Client: The target is the chaperone protein Skp from Vibrionaceae, which in bacteria escorts unfolded outer-membrane proteins across the periplasm. The binder is a nanobody of 119 residues. How does the starting design sit on the target?
Target sequence: MKPIIKAAGLSLAIISASFYATAAEAAQKVGYVATGPVLAQMAKKSNVSEKLRKEFKDRIAEVDRLRDRLEKGVEKLQRNGELMSEKERTKLQRELQALDADFKLKAKNLQEDQRKRGAEEERKLVVKLQKTIETIAKKEGYDMVINSQAVMFASPKDDLSEKVLKAVK
Starting nanobody sequence: EVQLVESGGGLVQPGGSLRLSCAASGFLFRLYDMSWVRQAPGKGLEWVSYIKIYKGETNYADSVKGRFTISRDNSKNTLYLQMNSLRAEDTASYYCARRPIGSNEPDVWGQGTLVTVSS

Predicted starting complex, target first:
């Protein structure tokens, strides 16, 4: 008598479990990533700053030489200007004006190119991050991954930041 | 001799304002980018702001953006930091620093000026 009743109770539990399983399959799995901190660590690991420093090395040295010549020429004019003939002083002033123009142009172009190259390298890291997030999300069954800055609350288990950082090369 | 000398630090209440000055000597000030860096008691160095050799090209740390204004006067060889809406967290020694073009690292530092924000 009681074994038959227990078997019927199990059948009802199985039906209830099937209903919950159907409802659970409709839920989305959402992860999150601290994209800012992850990008910063990726830039550190890839040594982007040193790469760019080496790339601009000769242009930095050129700007440094122009600055040094300007400083020396201005010092000469300030210390010895009253002892120079008017012709000598005018020649030096003209040379310093040309040097100043050349320095300003090259310094400006260097800084603009450094900004451009920095933005290009950042874009490469963003693309790599997005691909890595997509790979991990697909492997672990996530339907969506959002920036942690938009998250007011989430389970720590859905924080993909460390997995993404370790998987990114 | 290359020198940077900060002044204008002091005690101020929260919400107050201070203007820091940095007098430069021994080099052509107009040929260098300049920056402000701070160090809170017992903490590491925190970059605050930089200004490029051209007027109007500035950048700020997020913690000070909208409250601090960096400026320079090449005719006086002086760098400025206008600090408004000061908070206790702004308490630090503030250093003027010279930056070669194309470098992220300063090559010459001042001795600093202390800013204390306290009730």
């Amino acid at each position: 008598m009681k074994p038959i009743i227990k078997a019927a109770g199990l059948s009802l539990a199985i039906i209830s479990a099937s209903f919950y399983a159907t409802a659970a399959e409709a839920a989305q799995k959402v992860g999150y990533v601290a994209t800012g901190p992850v990008l910063a660590q990726m830039a550190k690991k890839s040594n982007v700053s040193e790469k760019l420093r080496k790339e601009f090395k000769d242009r930095i040295a050129e700007v440094d030489r122009l600055r040094d010549r300007l400083e020396k020429g201005v010092e000469k004019l300030q210390r010895n200007g009253e002892l120079m003939s008017e012709k000598e002083r005018t020649k030096l002033q003209r040379e310093l004006q040309a040097l100043d123009a050349d320095f300003k142009l090259k310094a400006k172009n260097l800084q603009e190119d450094q900004r451009k190259r920095g933005a290009e390298e950042e874009r490469k890291l963003v693309v790599k991050l997005q691909k890595t997030i997509e790979t991990i999300a697909k492997k672990e069954g996530y339907d969506m991954v959002i920036n942690s800055q938009a998250v007011m609350f989430a389970s720590p288990k859905d924080d993909l930041s460390e997995k993404v950082l370790k998987a990114v090369k | 001799e290359v020198q940077l000398v900060e002044s204008g630090g002091g005690l101020v209440q929260p919400g107050g304002s201070l203007r820091l000055s940095c007098a430069a000597s021994g080099f052509l000030f107009r040929l260098y980018d300049m920056s402000w860096v701070r160090q809170a008691p017992g903490k590491g160095l925190e970059w605050v702001s930089y200004i490029k050799i051209y007027k109007g090209e500035t950048n700020y740390a997020d913690s000070v953006k909208g409250r601090f204004t960096i400026s320079r006067d090449n005719s006086k060889n002086t760098l400025y930091l206008q600090m408004n809406s000061l908070r206790a967290e702004d308490t630090a020694s503030y250093y003027c620093a010279r930056r070669p073009i194309g470098s992220n690292e300063p090559d010459v530092w001042g001795q600093g000026t202390l800013v204390t924000v306290s009730s």

Consultant: It has no placement the model trusts, so no contact can be read from it. That holds for all three of its binding loops, CDR1, CDR2 and CDR3. Residues are numbered straight along each chain, not by an antibody scheme. Both the poses and the verdicts here are computed, not measured, and whether any of these designs really binds is unknown.

Client: The first variant carries three mutations: F27I and L28Y in CDR1, and I101V in CDR3. How does it fare?

Consultant: It is predicted to bind more weakly, so the starting design remains the parent sequence. Neither version has a trustworthy pose, so the contacts cannot explain the drop, and none of the three mutations can be singled out.

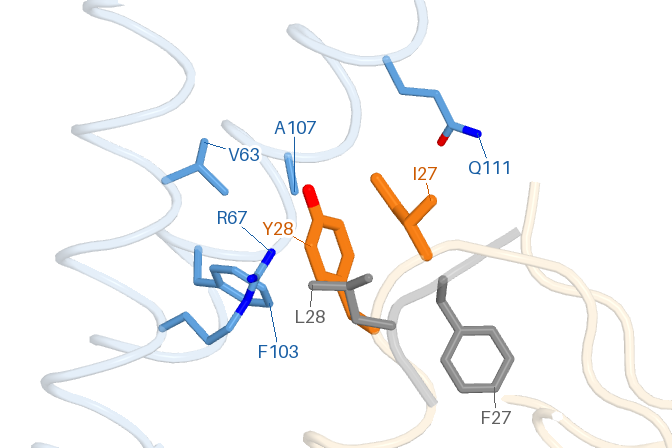
F27I and L28Y, with the old binder laid onto the new pose: old side chains gray, new ones orange, and target residues V63, R67, F103, A107 and Q111 blue. The close-ups each come from a single predicted structure, whose polar contacts are dashed; the text counts only contacts that most of the models share.

Client: The next variant also has I101V, this time with two CDR2 mutations, K52S and Y54D. What does the model say?

Consultant: This combination is predicted to bind far more tightly, and all three mutations go into the parent sequence. A confident pose appears. V101 packs against the target's V63, A107 and Q111, while S52 lightly touches Q111 and D54 lightly touches K108. An acidic D54 near a basic lysine is a plausible charge match, though the gain belongs to the trio as far as this variant can show.

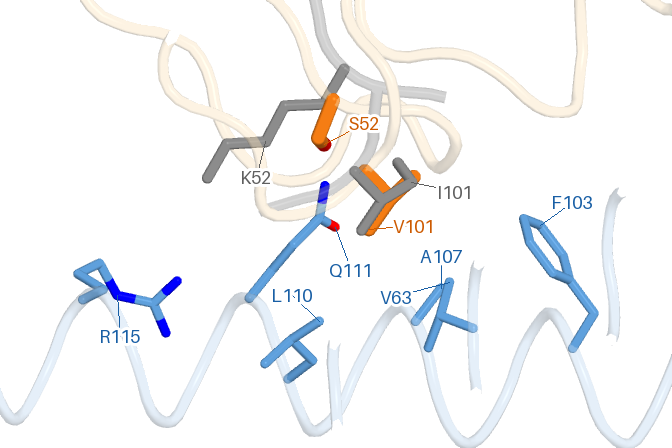
I101V and K52S, with target residues V63, F103, A107, L110, Q111 and R115.

Client: Now V101 alone changes, to a large aromatic: V101Y. Does the position accept it?

Consultant: The mutation is predicted to be very harmful, and the parent sequence keeps V101. The valine's packing on V63, A107 and Q111 is lost along with the confident pose. Tyrosine is much bulkier and carries a polar hydroxyl, so it probably suits this small, mostly apolar contact poorly.

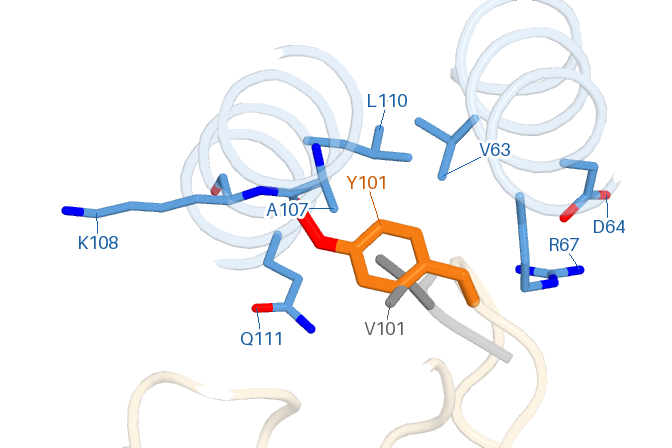
V101Y, with target residues V63, D64, R67, A107, K108, L110 and Q111.

Client: And S52Q in CDR2, which swaps one polar side chain for a longer one?

Consultant: It is expected to hurt badly, so S52 stays. The serine only grazes Q111 on the target, yet the variant has no dependable pose. Since both residues are polar and uncharged, the extra size is the likelier problem, but so light a contact does not really account for so large a loss.

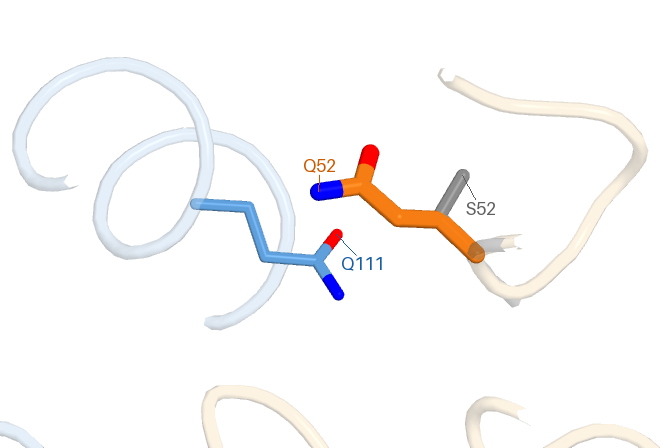
S52Q, with the variant laid onto the parent pose, beside target residue Q111.

Client: What about V101I, which puts back the starting residue in the current background?

Consultant: The variant is predicted to bind far more weakly, and V101 is retained. Isoleucine is just as apolar as valine and only slightly larger, but the confident packing on V63, A107 and Q111 disappears. Size may again be the issue. This single mutation also shows that valine matters to the parent sequence's predicted binding.

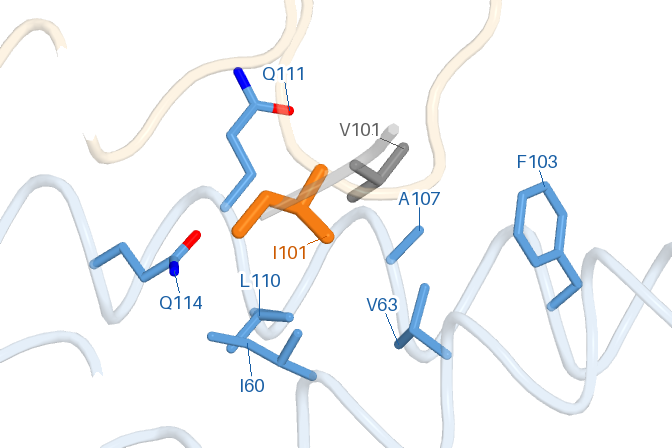
V101I, with target residues I60, V63, F103, A107, L110, Q111 and Q114.

Client: The next variant touches all three loops: L28E in CDR1, E57D in CDR2 and G102Q in CDR3. Is that tolerated?

Consultant: Together they are predicted to be strongly harmful, and none is kept. In the parent sequence, L28 packs on E71 and V74, E57 forms a salt bridge with R115, and the backbone of G102 hydrogen-bonds to Q114. The variant has no reliable pose. Placing the acidic E28 near the target's E71 could contribute through repulsion, but the three effects cannot be separated.

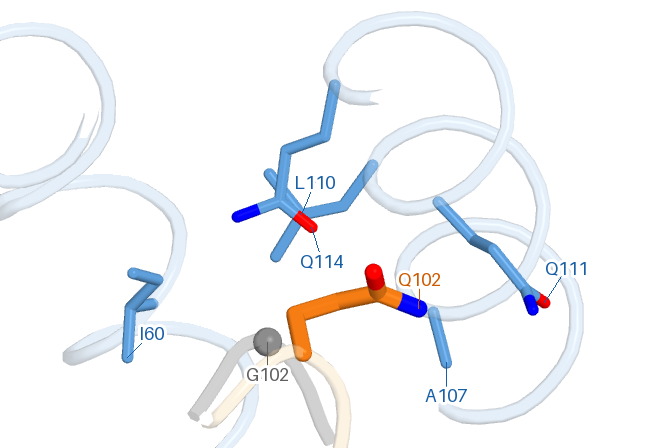
G102Q, with target residues I60, A107, L110, Q111 and Q114.

Client: Consider Y32L in CDR1, Y50F in CDR2 and P100I in CDR3, made together.

Consultant: A large loss of binding is predicted, so the parent sequence stands. There, Y32 both packs on and hydrogen-bonds to R67 and E71, Y50 hydrogen-bonds to Q111, and P100 lightly touches D64 and R67. Y32L and Y50F each remove a hydroxyl, which may cost polar contacts, though no single mutation can be blamed.

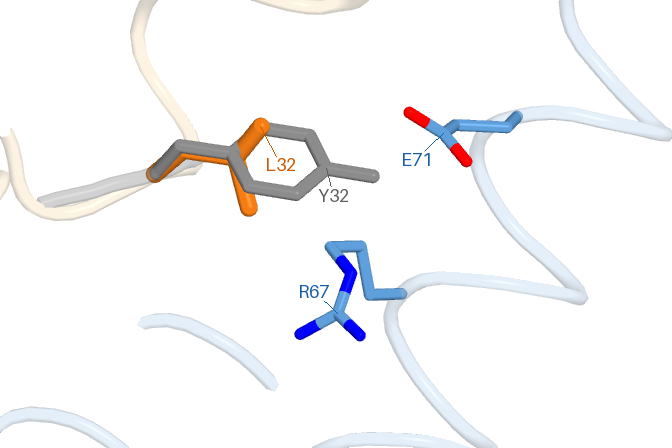
Y32L, with the variant laid onto the parent pose, beside target residues R67 and E71.

Client: How about more aromatic character: R30Y in CDR1, with I53F and E57Y in CDR2?

Consultant: As a set, these are expected to hurt severely, and the parent sequence is unchanged. Its R30 pairs with the target's D100, despite lying close to the like-charged K104, and its E57 pairs with R115. I53 packs on F103. The variant gives up two charged partners, a reasonable suspect, while the effect of I53F stays hidden.

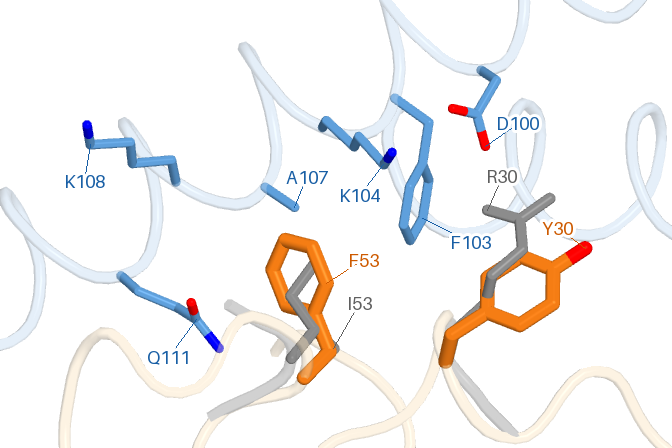
R30Y and I53F, with the variant laid onto the parent pose, beside target residues D100, F103, K104, A107, K108 and Q111.

Client: Y32L and P100I return here, now joined by I53L in CDR2. Any different?

Consultant: No, the variant is again predicted to bind far more weakly, and nothing carries over. Y32's contacts with R67 and E71, I53's packing on F103 and P100's light touch on D64 and R67 all lose their confident placement. Leucine cannot replace tyrosine's hydrogen bonds, which may matter here, but the grouping leaves the cause open.

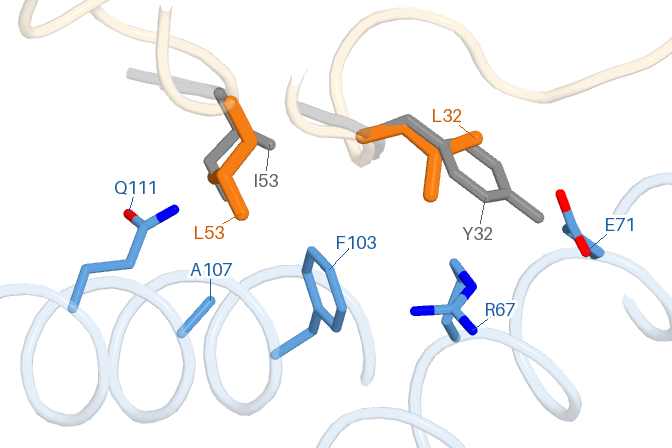
Y32L and I53L, with the variant laid onto the parent pose, beside target residues R67, E71, F103, A107 and Q111.

Client: The next three mutations all bring in polar or charged groups: F27R and L31E in CDR1, and V101N in CDR3.

Consultant: The combination is predicted to be very harmful, and the parent sequence holds. F27 only brushes E71, but L31 packs on R67, L70 and F103, and V101 on V63, A107 and Q111. Putting charge or polarity where apolar side chains pack is a likely cost, though the share of each mutation is unknown.

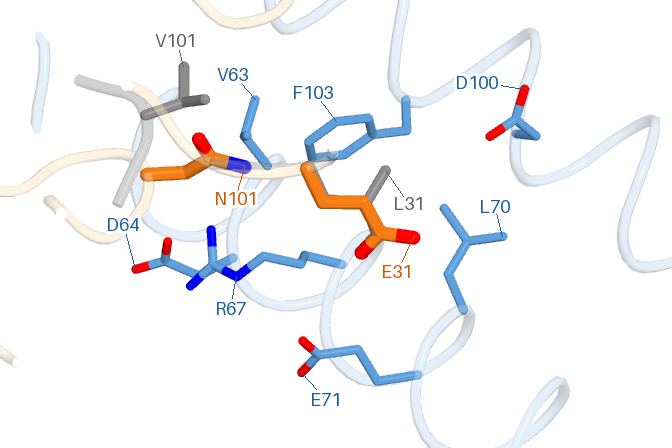
L31E and V101N, with the variant laid onto the parent pose, beside target residues V63, D64, R67, L70, E71, D100 and F103.

Client: Now a single CDR3 mutation, P100H. What does histidine do there?

Consultant: It is predicted to be helpful, and H100 joins the parent sequence. Where proline barely meets D64 and R67, histidine packs on both and hydrogen-bonds to both. Its polar aromatic ring offers interactions that proline's side chain cannot, and because the mutation stands alone, the predicted gain is its own.

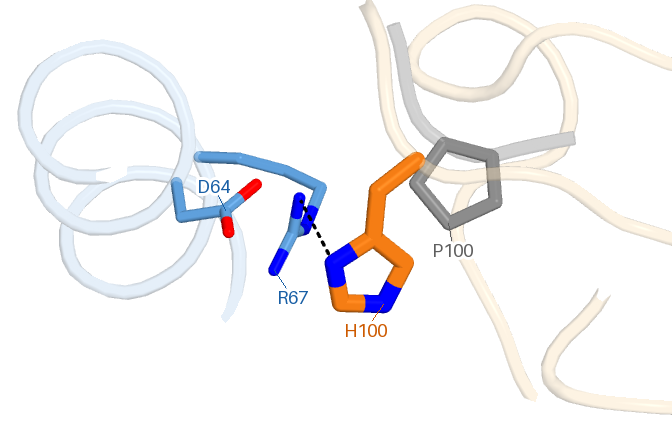
P100H, with target residues D64 and R67.

Client: With H100 in place, the next variant has Y32F in CDR1, I53Q in CDR2 and G102P in CDR3.

Consultant: Binding is predicted to be far weaker, so these are dropped. The parent sequence relies on Y32 at R67 and E71, I53 against F103, and the backbone of G102 at Q114. Y32F keeps the aromatic ring but loses the hydroxyl, which may be part of the cost. The three mutations remain entangled.

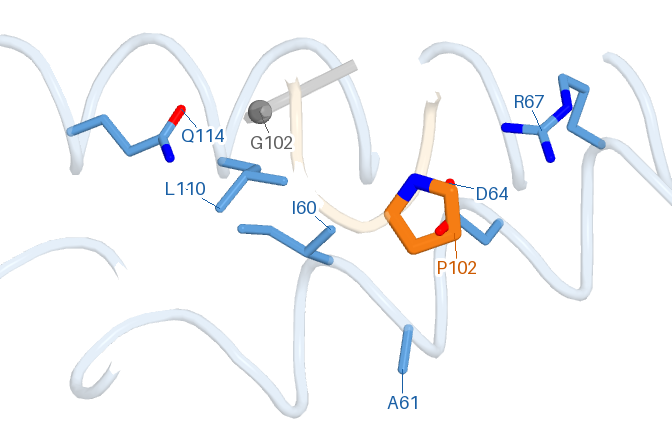
G102P, with the variant laid onto the parent pose, beside target residues I60, A61, D64, R67, L110 and Q114.

Client: And D33N in CDR1, E57Y in CDR2 and E105I in CDR3, each of which removes a negative charge?

Consultant: That is expected to hurt a great deal, and the parent sequence stays put. D33 only skims Q111 and E105 has no lasting contact with the target, whereas E57 forms a salt bridge with R115. Losing that charge pair is the most visible candidate, but the variant does not isolate it.

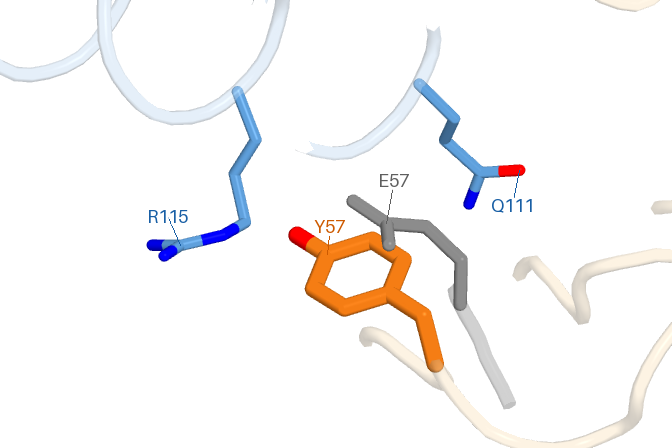
E57Y, with target residues Q111 and R115.

Client: What of R30K in CDR1, N59E in CDR2 and H100D in CDR3?

Consultant: The trio is predicted to be heavily harmful, and H100 remains. In the parent sequence, R30 pairs with D100 and H100 engages D64 and R67, while N59 has no steady contact. R30K preserves the positive charge, but H100D sets an acid close to the target's D64, where repulsion is plausible. Again, the mutations are not separated.

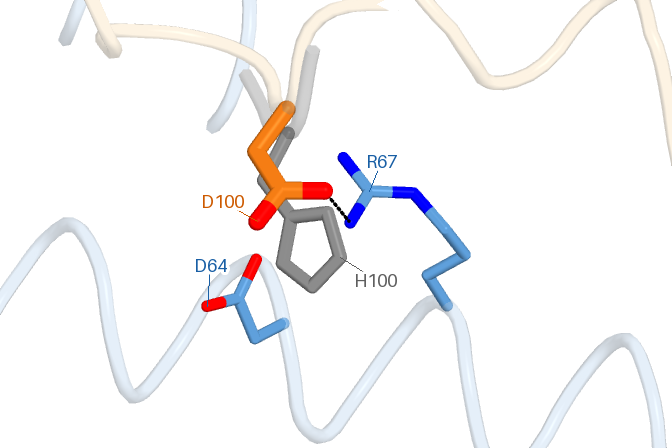
H100D, with target residues D64 and R67.

Client: The next variant stays within CDR2: I53F, K55G and G56D.

Consultant: It is predicted to bind more tightly, and all three mutations enter the parent sequence. F53 packs on K104 and A107 as well as the F103 that I53 already meets. D56 gains a salt bridge with K108, as does the existing D54, while position 55 has no steady contact before or after. Y50 loses its hydrogen bond to Q111, and R30 no longer crowds K104. The added acid facing a lysine probably helps, but the gain is shared.

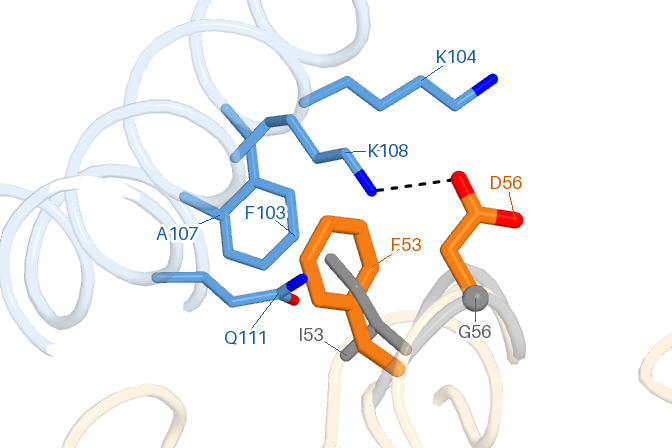
I53F and G56D, with target residues F103, K104, A107, K108 and Q111.

Client: One more look at position 101: V101M, a longer but still apolar side chain.

Consultant: The variant is predicted to bind more weakly, so V101 stays. This time the pose remains confident. M101 packs on A107 and L110 instead of V63 and A107. The backbone of L31 gains a hydrogen bond to R67, but Y32 loses its own to R67, H100 no longer packs on R67, and the backbone of G102 loses Q114. Methionine's greater length may be what disturbs the fit.

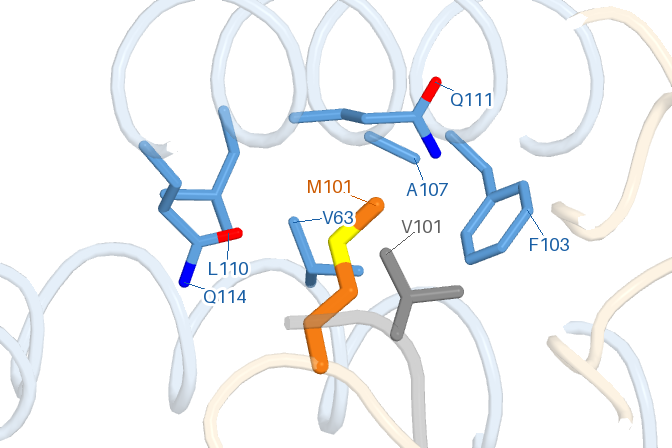
V101M, with target residues V63, F103, A107, L110, Q111 and Q114.

Client: Which design stands best overall, and what does this target want from a binder?

Consultant: The best is the current parent sequence, which differs from the start by K52S, I53F, Y54D, K55G, G56D, P100H and I101V. It is predicted to bind far more tightly than the starting design, with a confident pose.
Final nanobody sequence: EVQLVESGGGLVQPGGSLRLSCAASGFLFRLYDMSWVRQAPGKGLEWVSYISFDGDETNYADSVKGRFTISRDNSKNTLYLQMNSLRAEDTASYYCARRHVGSNEPDVWGQGTLVTVSS

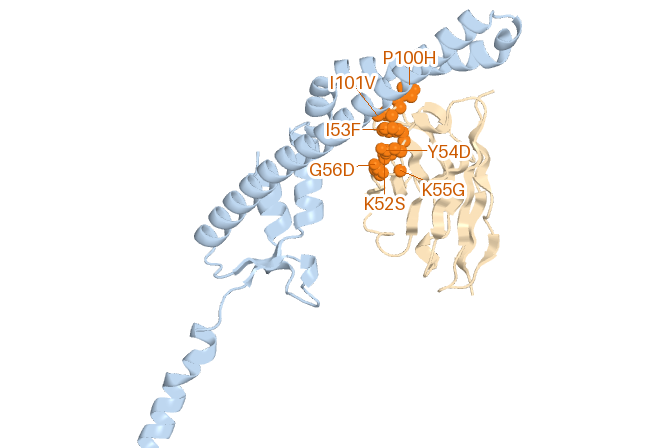
The whole final complex, with the target pale blue, the binder pale orange, and the side chains that differ from the start shown as orange spheres.

Client: And the lessons, position by position?

Consultant: The site is a helical surface where apolar patches sit among charges, and the predictions favor matching both. The clearest lessons come from single mutations. Position 101 favors valine against V63 and A107; isoleucine, methionine and tyrosine, all larger, each score as worse. Position 100 favors histidine over proline, beside D64 and R67. Position 52 favors small serine over glutamine, for reasons the contacts leave unclear.

The rest is more tentative, because those mutations came in groups. In CDR2, the predictions favor an aromatic at 53 over F103, K104 and A107, and acids at 54 and 56 facing K108. I53F also appears in a losing group, so its value may depend on its companions. In CDR1, they favor keeping Y32 for R67 and E71, R30 for D100, and apolar L28 and L31 for packing. E57 and G102 also look worth keeping, the latter for its backbone contact with Q114. What to avoid is extra bulk at 101 and, more cautiously, new acids near D64 or E71 and polar groups where the binder's apolar side chains pack.